# Side-chain changes in a minibinder against a Knr4/Smi1-like protein

An aspartate in a loop, flanked by aromatic and aliphatic patches, marks the binding site on the target, a Knr4/Smi1-like domain-containing protein from Bacillaceae. A 73-residue minibinder faces this surface with its second and third helices. All structures here are predicted, and every binding outcome is computed from them rather than measured.

Target sequence: MSKPSIANVLSGLKNRLGDTNSLTIQSSDGHLFDMSFKFNAPIDEDVLNTYESLPEDYKNFLRLHNGTEFFSWEYGTLFAVHSLEEAVSILEKVKTGDYVPMEYKDDWFPIGYVQDIGGLYIDLSSDKNHLILMGIPVYDLLCDFPAWLDRMIRVNGEMYWEWASKEL

Starting binder: MILTFKEIYKYMLEGLENFDFKEGNEIYYNELKYYADRFKEALEENNEKKLNFISYRVVYRFLIVLDYYRKRR

Structure prediction before any mutation:
């Protein structure tokens, strides 16, 4: 089984957090950082039913939390999943040209962001539903939302896709 | 080779000062400046723990974007 479920991924995280919705992480250089999490209330199912084209695993996330901030600390939130309302607002700005991403494609649906890189999108044009990270350069993360979220939680919000090119 | 954090910031500033503005490339400058400003902020707080965390995130991003800008032109 290589495909994690959203419910299992979040349950695993919440077991680490306890009642304070927080935990201490150790960065790759050994320092300790206290991180917090914000889990919004579930989305209204009636609202969700109007978005037939969205992948079921992303909708399952929204059924649990209509947006979440992951690994928040003094200097920001390492990554987040938007509320559906925020996502639709961003999509509207992109489609009207009020926001002009460098390499945006019409079938990319915004779902969140990674701090210091850019917006996180699902590519709806393919049954694979790969995540696209709209930074410079644009990254195809080569995995779907549940796999990506599981990896991000396991690496405490690190930008793991850049590890092979970290030599400077 | 070991560079101090102040030396790293100096190189970031040289990259920004030598930036060649052309039509449609302001987005690269804005991104580079964002990273440099984030690094400067951490450097001025004189907190080694914070600076190490921030440097892994923003210095690498700065170099990627700078390399992307230079090679695409």
């Amino acid at each position: 089984m290589s495909k994690p479920s959203i419910a299992n991924v979040l349950s695993g995280l919440k077991n680490r957090l306890g009642d304070t919705n927080s935990l201490t992480i150790q960065s790759s250089d050994g320092h300790l950082f206290d991180m917090s999490f914000k889990f919004n209330a579930p989305i209204d199912e009636d609202v969700l039913n109007t978005y037939e084209s969205l992948p079921e695993d992303y909708k399952n996330f929204l059924r649990l939390h209509n947006g979440t901030e992951f690994f928040s600390w003094e200097y920001g939130t390492l990554f987040a999943v938007h509320s559906l309302e925020e996502a639709v607002s961003i999509l509207e700005k992109v489609k009207t040209g009020d926001y002009v991403p460098m390499e945006y494609k019409d079938d990319w649906f915004p779902i969140g962001y990674v701090q210091d890189i850019g917006g996180l999108y699902i590519d709806l044009s393919s049954d694979k539903n790969h995540l696209i990270l709209m930074g410079i350069p644009v990254y195809d993360l080569l995995c779907d939302f549940p796999a990506w979220l599981d990896r991000m939680i396991r690496v405490n919000g690190e930008m793991y896709w850049e590890w092979a090119s970290k030599e400077l | 080779m070991i560079l101090t954090f102040k030396e790293i910031y100096k190189y970031m500033l040289e990259g920004l000062e030598n930036f060649d503005f052309k039509e449609g490339n302001e987005i690269y400058y804005n991104e580079l400046k964002y990273y440099a400003d984030r690094f400067k902020e951490a450097l001025e707080e004189n907190n080694e723990k914070k600076l190490n965390f921030i440097s892994y995130r923003v210095v690498y991003r700065f170099l990627i974007v700078l390399d992307y800008y230079r090679k695409r032109r």

Each step changes the parent, meaning the best design so far, and is compared with it.

## Step 1: Y35A, R38E, K50R and I64G

In helix 2, binder Y35 hydrogen-bonds to the backbone of target D116, while R38 forms a salt bridge with that aspartate and bonds to the target's Y75 backbone. In helix 3, K50 rests on target Y75 and I64 on target E162.

What these changes produce is weaker predicted binding, with no reliable pose. Placing glutamate beside an aspartate plausibly causes repulsion, and glycine may loosen the helix, but the effects cannot be separated.

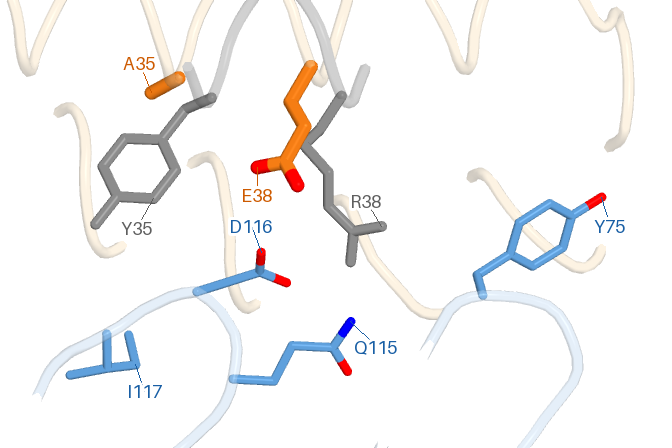
R38E and Y35A near target Y75, Q115, D116 and I117, with old side chains gray, new ones orange and target residues blue. Each close-up shows one of several predicted models, with close polar atoms joined by dashes; the description keeps to bonds found in a majority of the models.

## Step 2: I54F and Y56L

Binder I54 packs against target W73, and its helix 3 neighbor Y56 only grazes target S28.

Judged against the parent, the pair confers greatly diminished predicted binding. No dependable placement emerges. A rigid ring at position 54 may be too bulky beside the tryptophan, although Y56L could contribute.

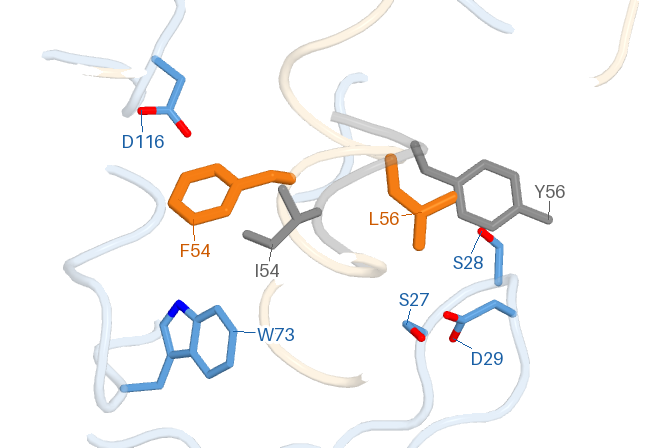
Y56L and I54F with target S27, S28, D29, W73 and D116.

## Step 3: Y34F and R57E

Binder Y34 hydrogen-bonds to target D116. From helix 3, R57 pairs with the same aspartate and bonds to the target's Q115 backbone.

With the parent as the baseline, these changes sharply lower expected affinity, and the pose becomes uncertain. Phenylalanine lacks the hydroxyl and glutamate reverses the charge, so D116 probably loses its partners while gaining a repulsive neighbor.

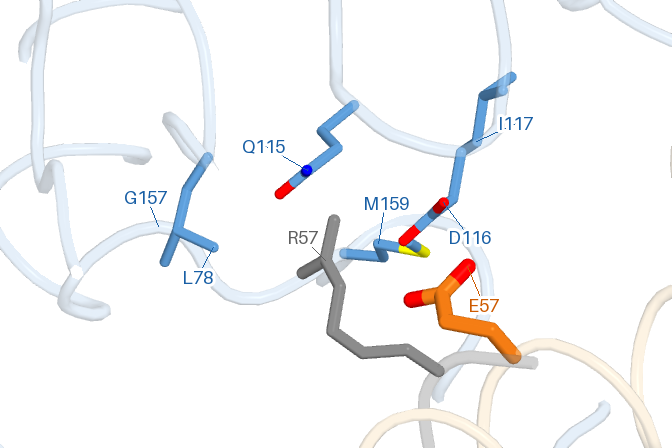
R57E, laid onto the earlier design's pose, with target L78, Q115, D116, I117, G157 and M159.

## Step 4: K50R, R61N and L63Q

Binder K50 lies against target Y75. R61 packs on target I117 and M159, bonds to Y139 and the I136 backbone, and forms a salt bridge with E162. L63 has no steady contact.

Introducing these changes leaves predicted affinity about unchanged, and the parent stays. R50 still meets Y75, and Q63 remains outside the interface. N61 keeps the I117 contact and hydrogen-bonds to E162, suggesting that a neutral donor can serve here.

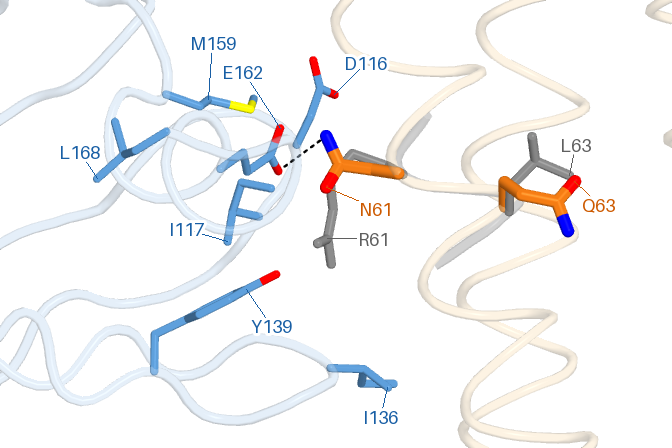
R61N and L63Q with target D116, I117, I136, Y139, M159, E162 and L168.

## Step 5: K49R, I54M and R57Y

Binder K49 lies along the target strand from H31 to F33, bonding to the L32 backbone. I54 touches target W73, and R57 pairs with target D116.

The result is weaker modelled binding, without a trustworthy pose. Tyrosine cannot replace the salt bridge of R57, which is a plausible cause, though none of the changes is tested alone.

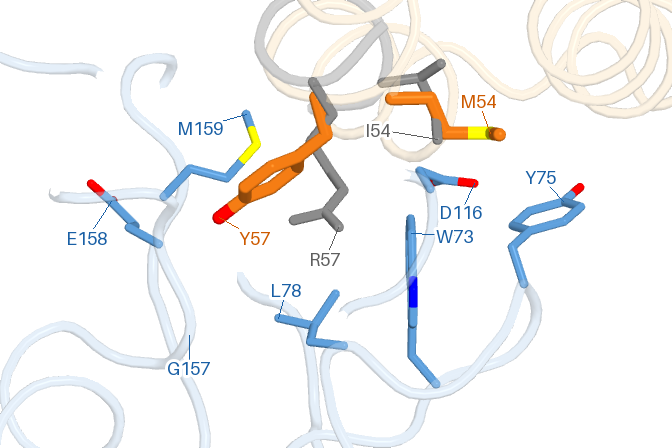
R57Y and I54M with target W73, Y75, L78, D116, G157, E158 and M159.

## Step 6: E31R and Y68E

Binder E31 in helix 2 and Y68 late in helix 3 both pack on target I136, with Y68 also reaching P137.

Judged against the parent, the pair confers improved predicted binding, and both changes carry forward. R31 retains the packing and adds a hydrogen bond to the target's I117 backbone, while E68 touches the same residues as the tyrosine. Arginine's long, donor-tipped chain may explain the gain, but contacts also shift elsewhere, including new packing by binder R38 on target Y75 and D116.

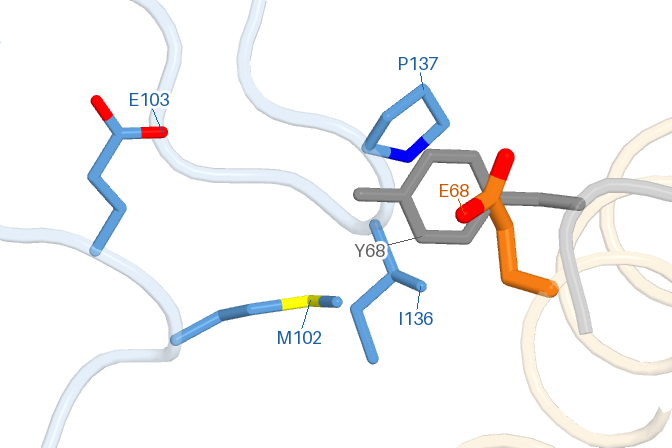
Y68E with target M102, E103, I136 and P137.

## Step 7: K49Y, I54E, Y56D and R72N

In this parent, binder K49 contacts target H31, L32 and F33, I54 packs on Y75, and Y56 hydrogen-bonds to S28 and K166. R72 makes no lasting contact.

Relative to that baseline, the changes lower computed affinity. Y49 keeps only target F33, E54 loses steady contact, D56 bonds only to S28, and N72 stays clear. The lost backbone bond at position 49 and a carboxylate near the target's aromatic patch are both possible costs.

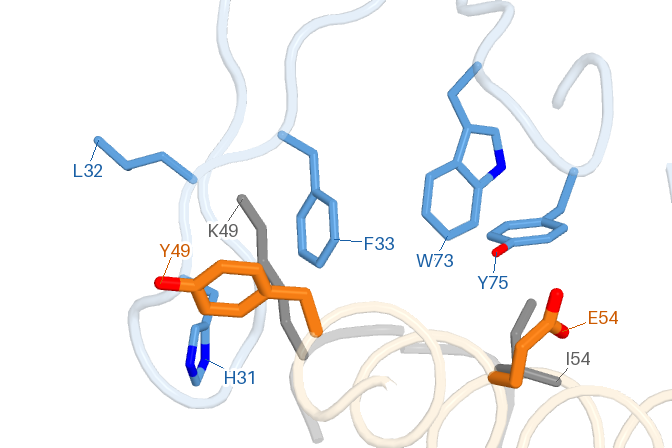
K49Y and I54E with target H31, L32, F33, W73 and Y75.

## Step 8: I54H and R61E

Binder I54 sits against target Y75, while R61 touches I117, bonds to Y139 and pairs with E162.

Introducing the pair greatly decreases predicted affinity, leaving no convincing pose. Since asparagine is tolerated at position 61, repulsion from target E162 seems likelier than the loss of arginine itself. Histidine also puts another ring at position 54.

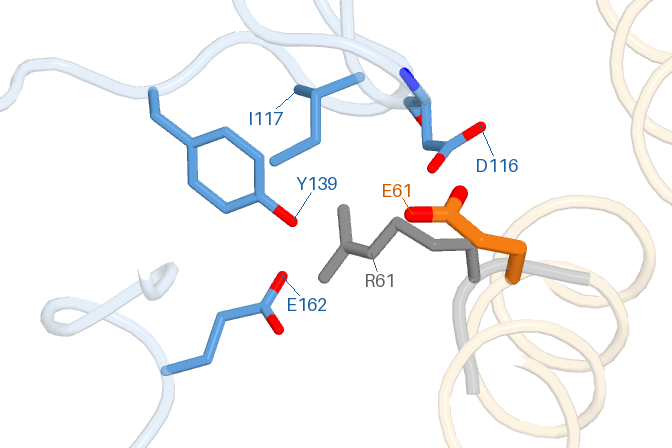
R61E, laid onto the earlier design's pose, with target D116, I117, Y139 and E162.

## Step 9: D37G, E41K, I54T and Y56D

Binder D37 has no steady partner, E41 hydrogen-bonds to target Y75, I54 packs on that ring, and Y56 bonds to target S28 and K166.

What this set produces is essentially unaltered predicted binding, and it is not retained. G37 and K41 make no stable contact, T54 brushes target W73 and Y75, and D56 keeps the S28 bond. Binder E45 and K50 take up contact with Y75, perhaps compensating. The tolerance of Y56D here points toward the other changes in step 7.

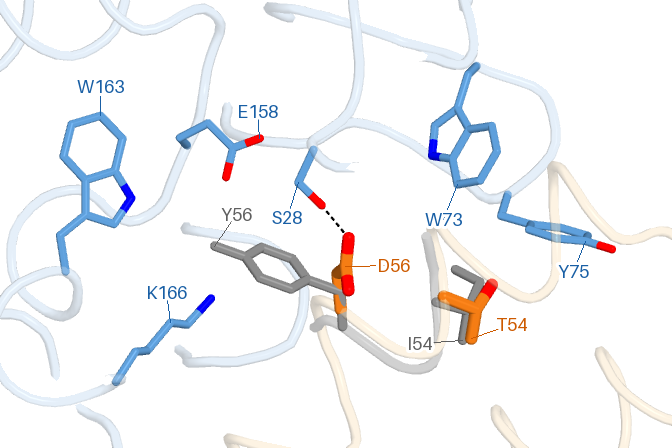
Y56D and I54T with target S28, W73, Y75, E158, W163 and K166.

## Step 10: E45D and Y56N

Binder E45, in helix 2, sits close to the like charge of target E74. Y56 bonds to target S28 and K166.

Compared with the parent, the pair confers improved modelled binding and is kept. D45 hydrogen-bonds to target Y75, and N56 makes a backbone hydrogen bond with K166. The shorter acid may suit the tyrosine hydroxyl better, although binder E41 loses its own bond there and neither change is isolated.

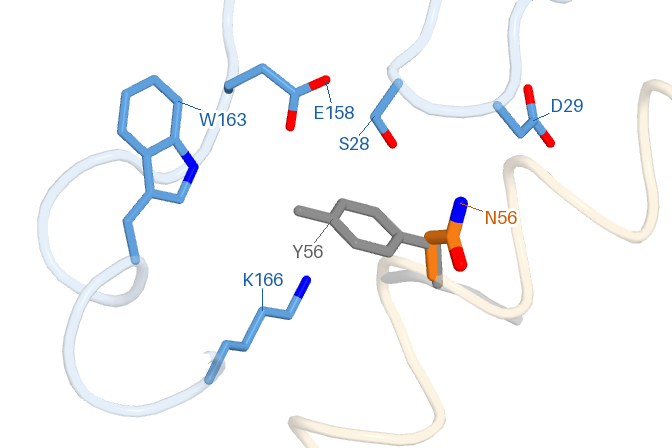
Y56N with target S28, D29, E158, W163 and K166.

## Step 11: Y28I, Y35L, A42V and Y60K

In helix 2, binder Y28 packs on target M102 and I136, Y35 bonds to the D116 backbone, and A42 has no steady contact. In helix 3, Y60 lies against target E162 and K166.

With the parent as the baseline, these changes raise predicted affinity, and all pass to the next parent. I28 keeps target I136, L35 packs on D116, and V42 reaches Y75. K60 forms a salt bridge with E162, despite lying near K166. The added packing and charge pairing may outweigh binder R57's lost salt bridge with D116.

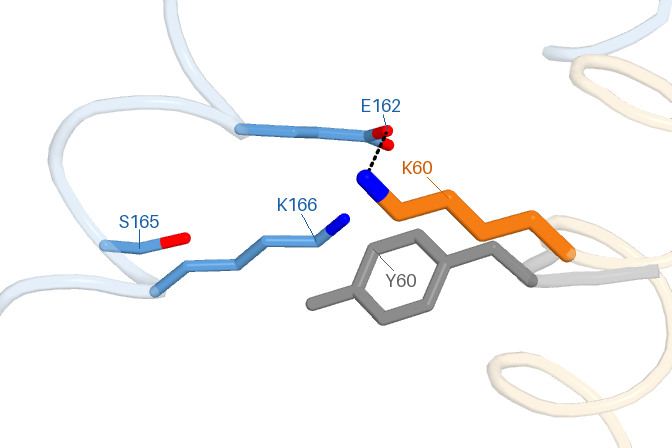
Y60K with target E162, S165 and K166.

## Step 12: L35Y, V42A and N52S

Binder L35 packs on target D116 and V42 on Y75, while N52 in helix 3 skims target D29 and H31.

Introducing these changes decreases expected affinity. Y35 regains its bond to the D116 backbone, S52 bonds to D29, and binder R57 recovers its salt bridge, but A42 no longer reaches Y75. The nonpolar packing of L35 and V42 may be worth more than these polar gains.

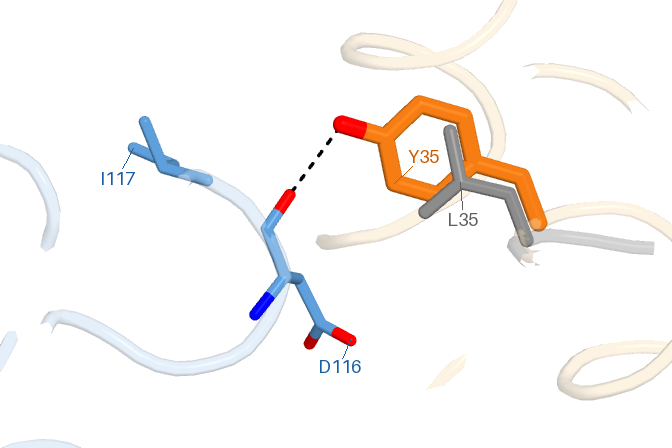
L35Y with target D116 and I117.

## Step 13: K50M and I54V

Binder K50 now packs on target W73 and Y75 and forms a salt bridge with E74. I54 only just reaches W73.

The outcome is weaker predicted binding. M50 lies against target F33, W73 and Y75, and V54 packs on W73. Methionine cannot pair with E74, so the extra packing may fail to repay the lost charge. Binder R61 also loses its bond to target Y139.

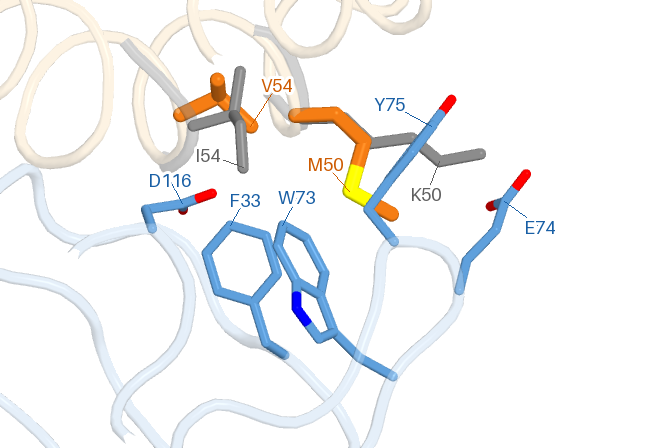
K50M and I54V with target F33, W73, E74, Y75 and D116.

## Step 14: N52S, I64M and V65A

Binder N52 lightly touches target D29 and H31, I64 grazes I136, P137, Y139 and E162, and V65 packs on I136.

Judged against the parent, the set confers improved computed binding and becomes the new parent. S52 hydrogen-bonds to target D29, M64 remains peripheral, and A65 still meets I136. Elsewhere, binder I27 gains target P101 and R31 bonds to the I117 backbone, while Y34 leaves D116. The smaller alanine may let the helices settle differently. N52S also appears in step 12, so its bond alone does not guarantee a gain.

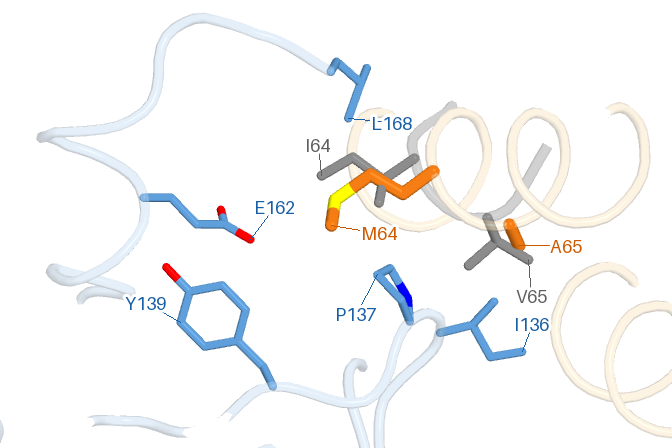
I64M and V65A with target I136, P137, Y139, E162 and L168.

## Step 15: R38K, F53A and E68D

Binder R38 pairs with target D116, packs on Q115 and bonds to the Y75 backbone. F53, in helix 3, nestles among target S27, F33, M35, W73 and L78. E68 touches target I136.

Against this baseline, the changes sharply lower predicted affinity. K38 keeps the salt bridge but loses Y75 and Q115, D68 retains I136, and A53 reaches only F33 and W73. Emptying the largely hydrophobic pocket is the likeliest cause, though R38K may add to it.

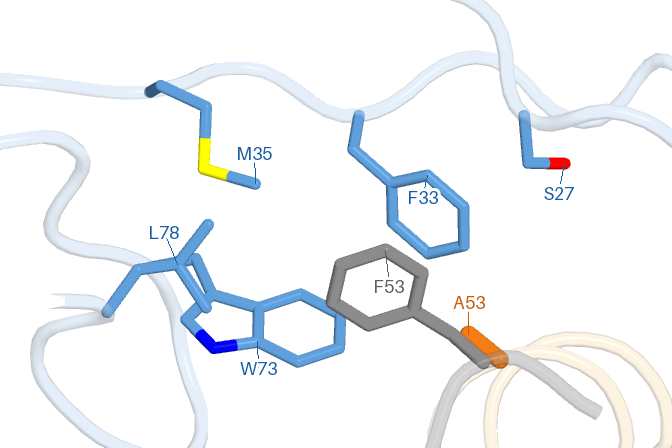
F53A with target S27, F33, M35, W73 and L78.

## The resulting design

The best design comes from step 14 and combines the changes of steps 6, 10, 11 and 14. Its interface is confidently modelled, and it is predicted to bind far better than the starting binder.

Final binder: MILTFKEIYKYMLEGLENFDFKEGNEIIYNRLKYLADRFKEVLEDNNEKKLSFISNRVVKRFLMALDEYRKRR

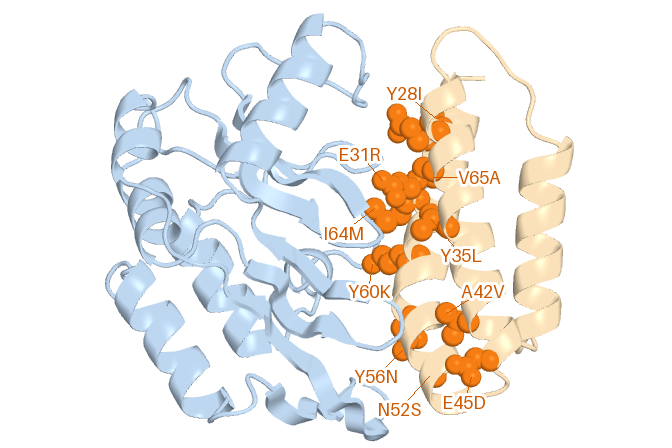
The final complex, with the target pale blue, the binder pale orange and side chains that differ from the start as orange spheres.

## What the target wants from a binder

The predictions favor a large hydrophobic anchor, binder F53, in the pocket lined by target F33, M35, W73 and L78. Around it they favor positive side chains facing acids: binder R38 and R57 at target D116, K50 at E74, and K60 and R61 at E162, though a neutral donor appears adequate at 61. Binder R31 and K49 supply hydrogen bonds to the target backbone.

Modest aliphatic side chains at binder positions 28, 35, 42 and 54, and short polar ones at 45, 52 and 56, complete the favored surface. Designs fare worse in the predictions with acids at 38, 57 or 61, rings at 54, methionine at 50 or alanine at 53. Because every change is made alongside others, these preferences remain inferences.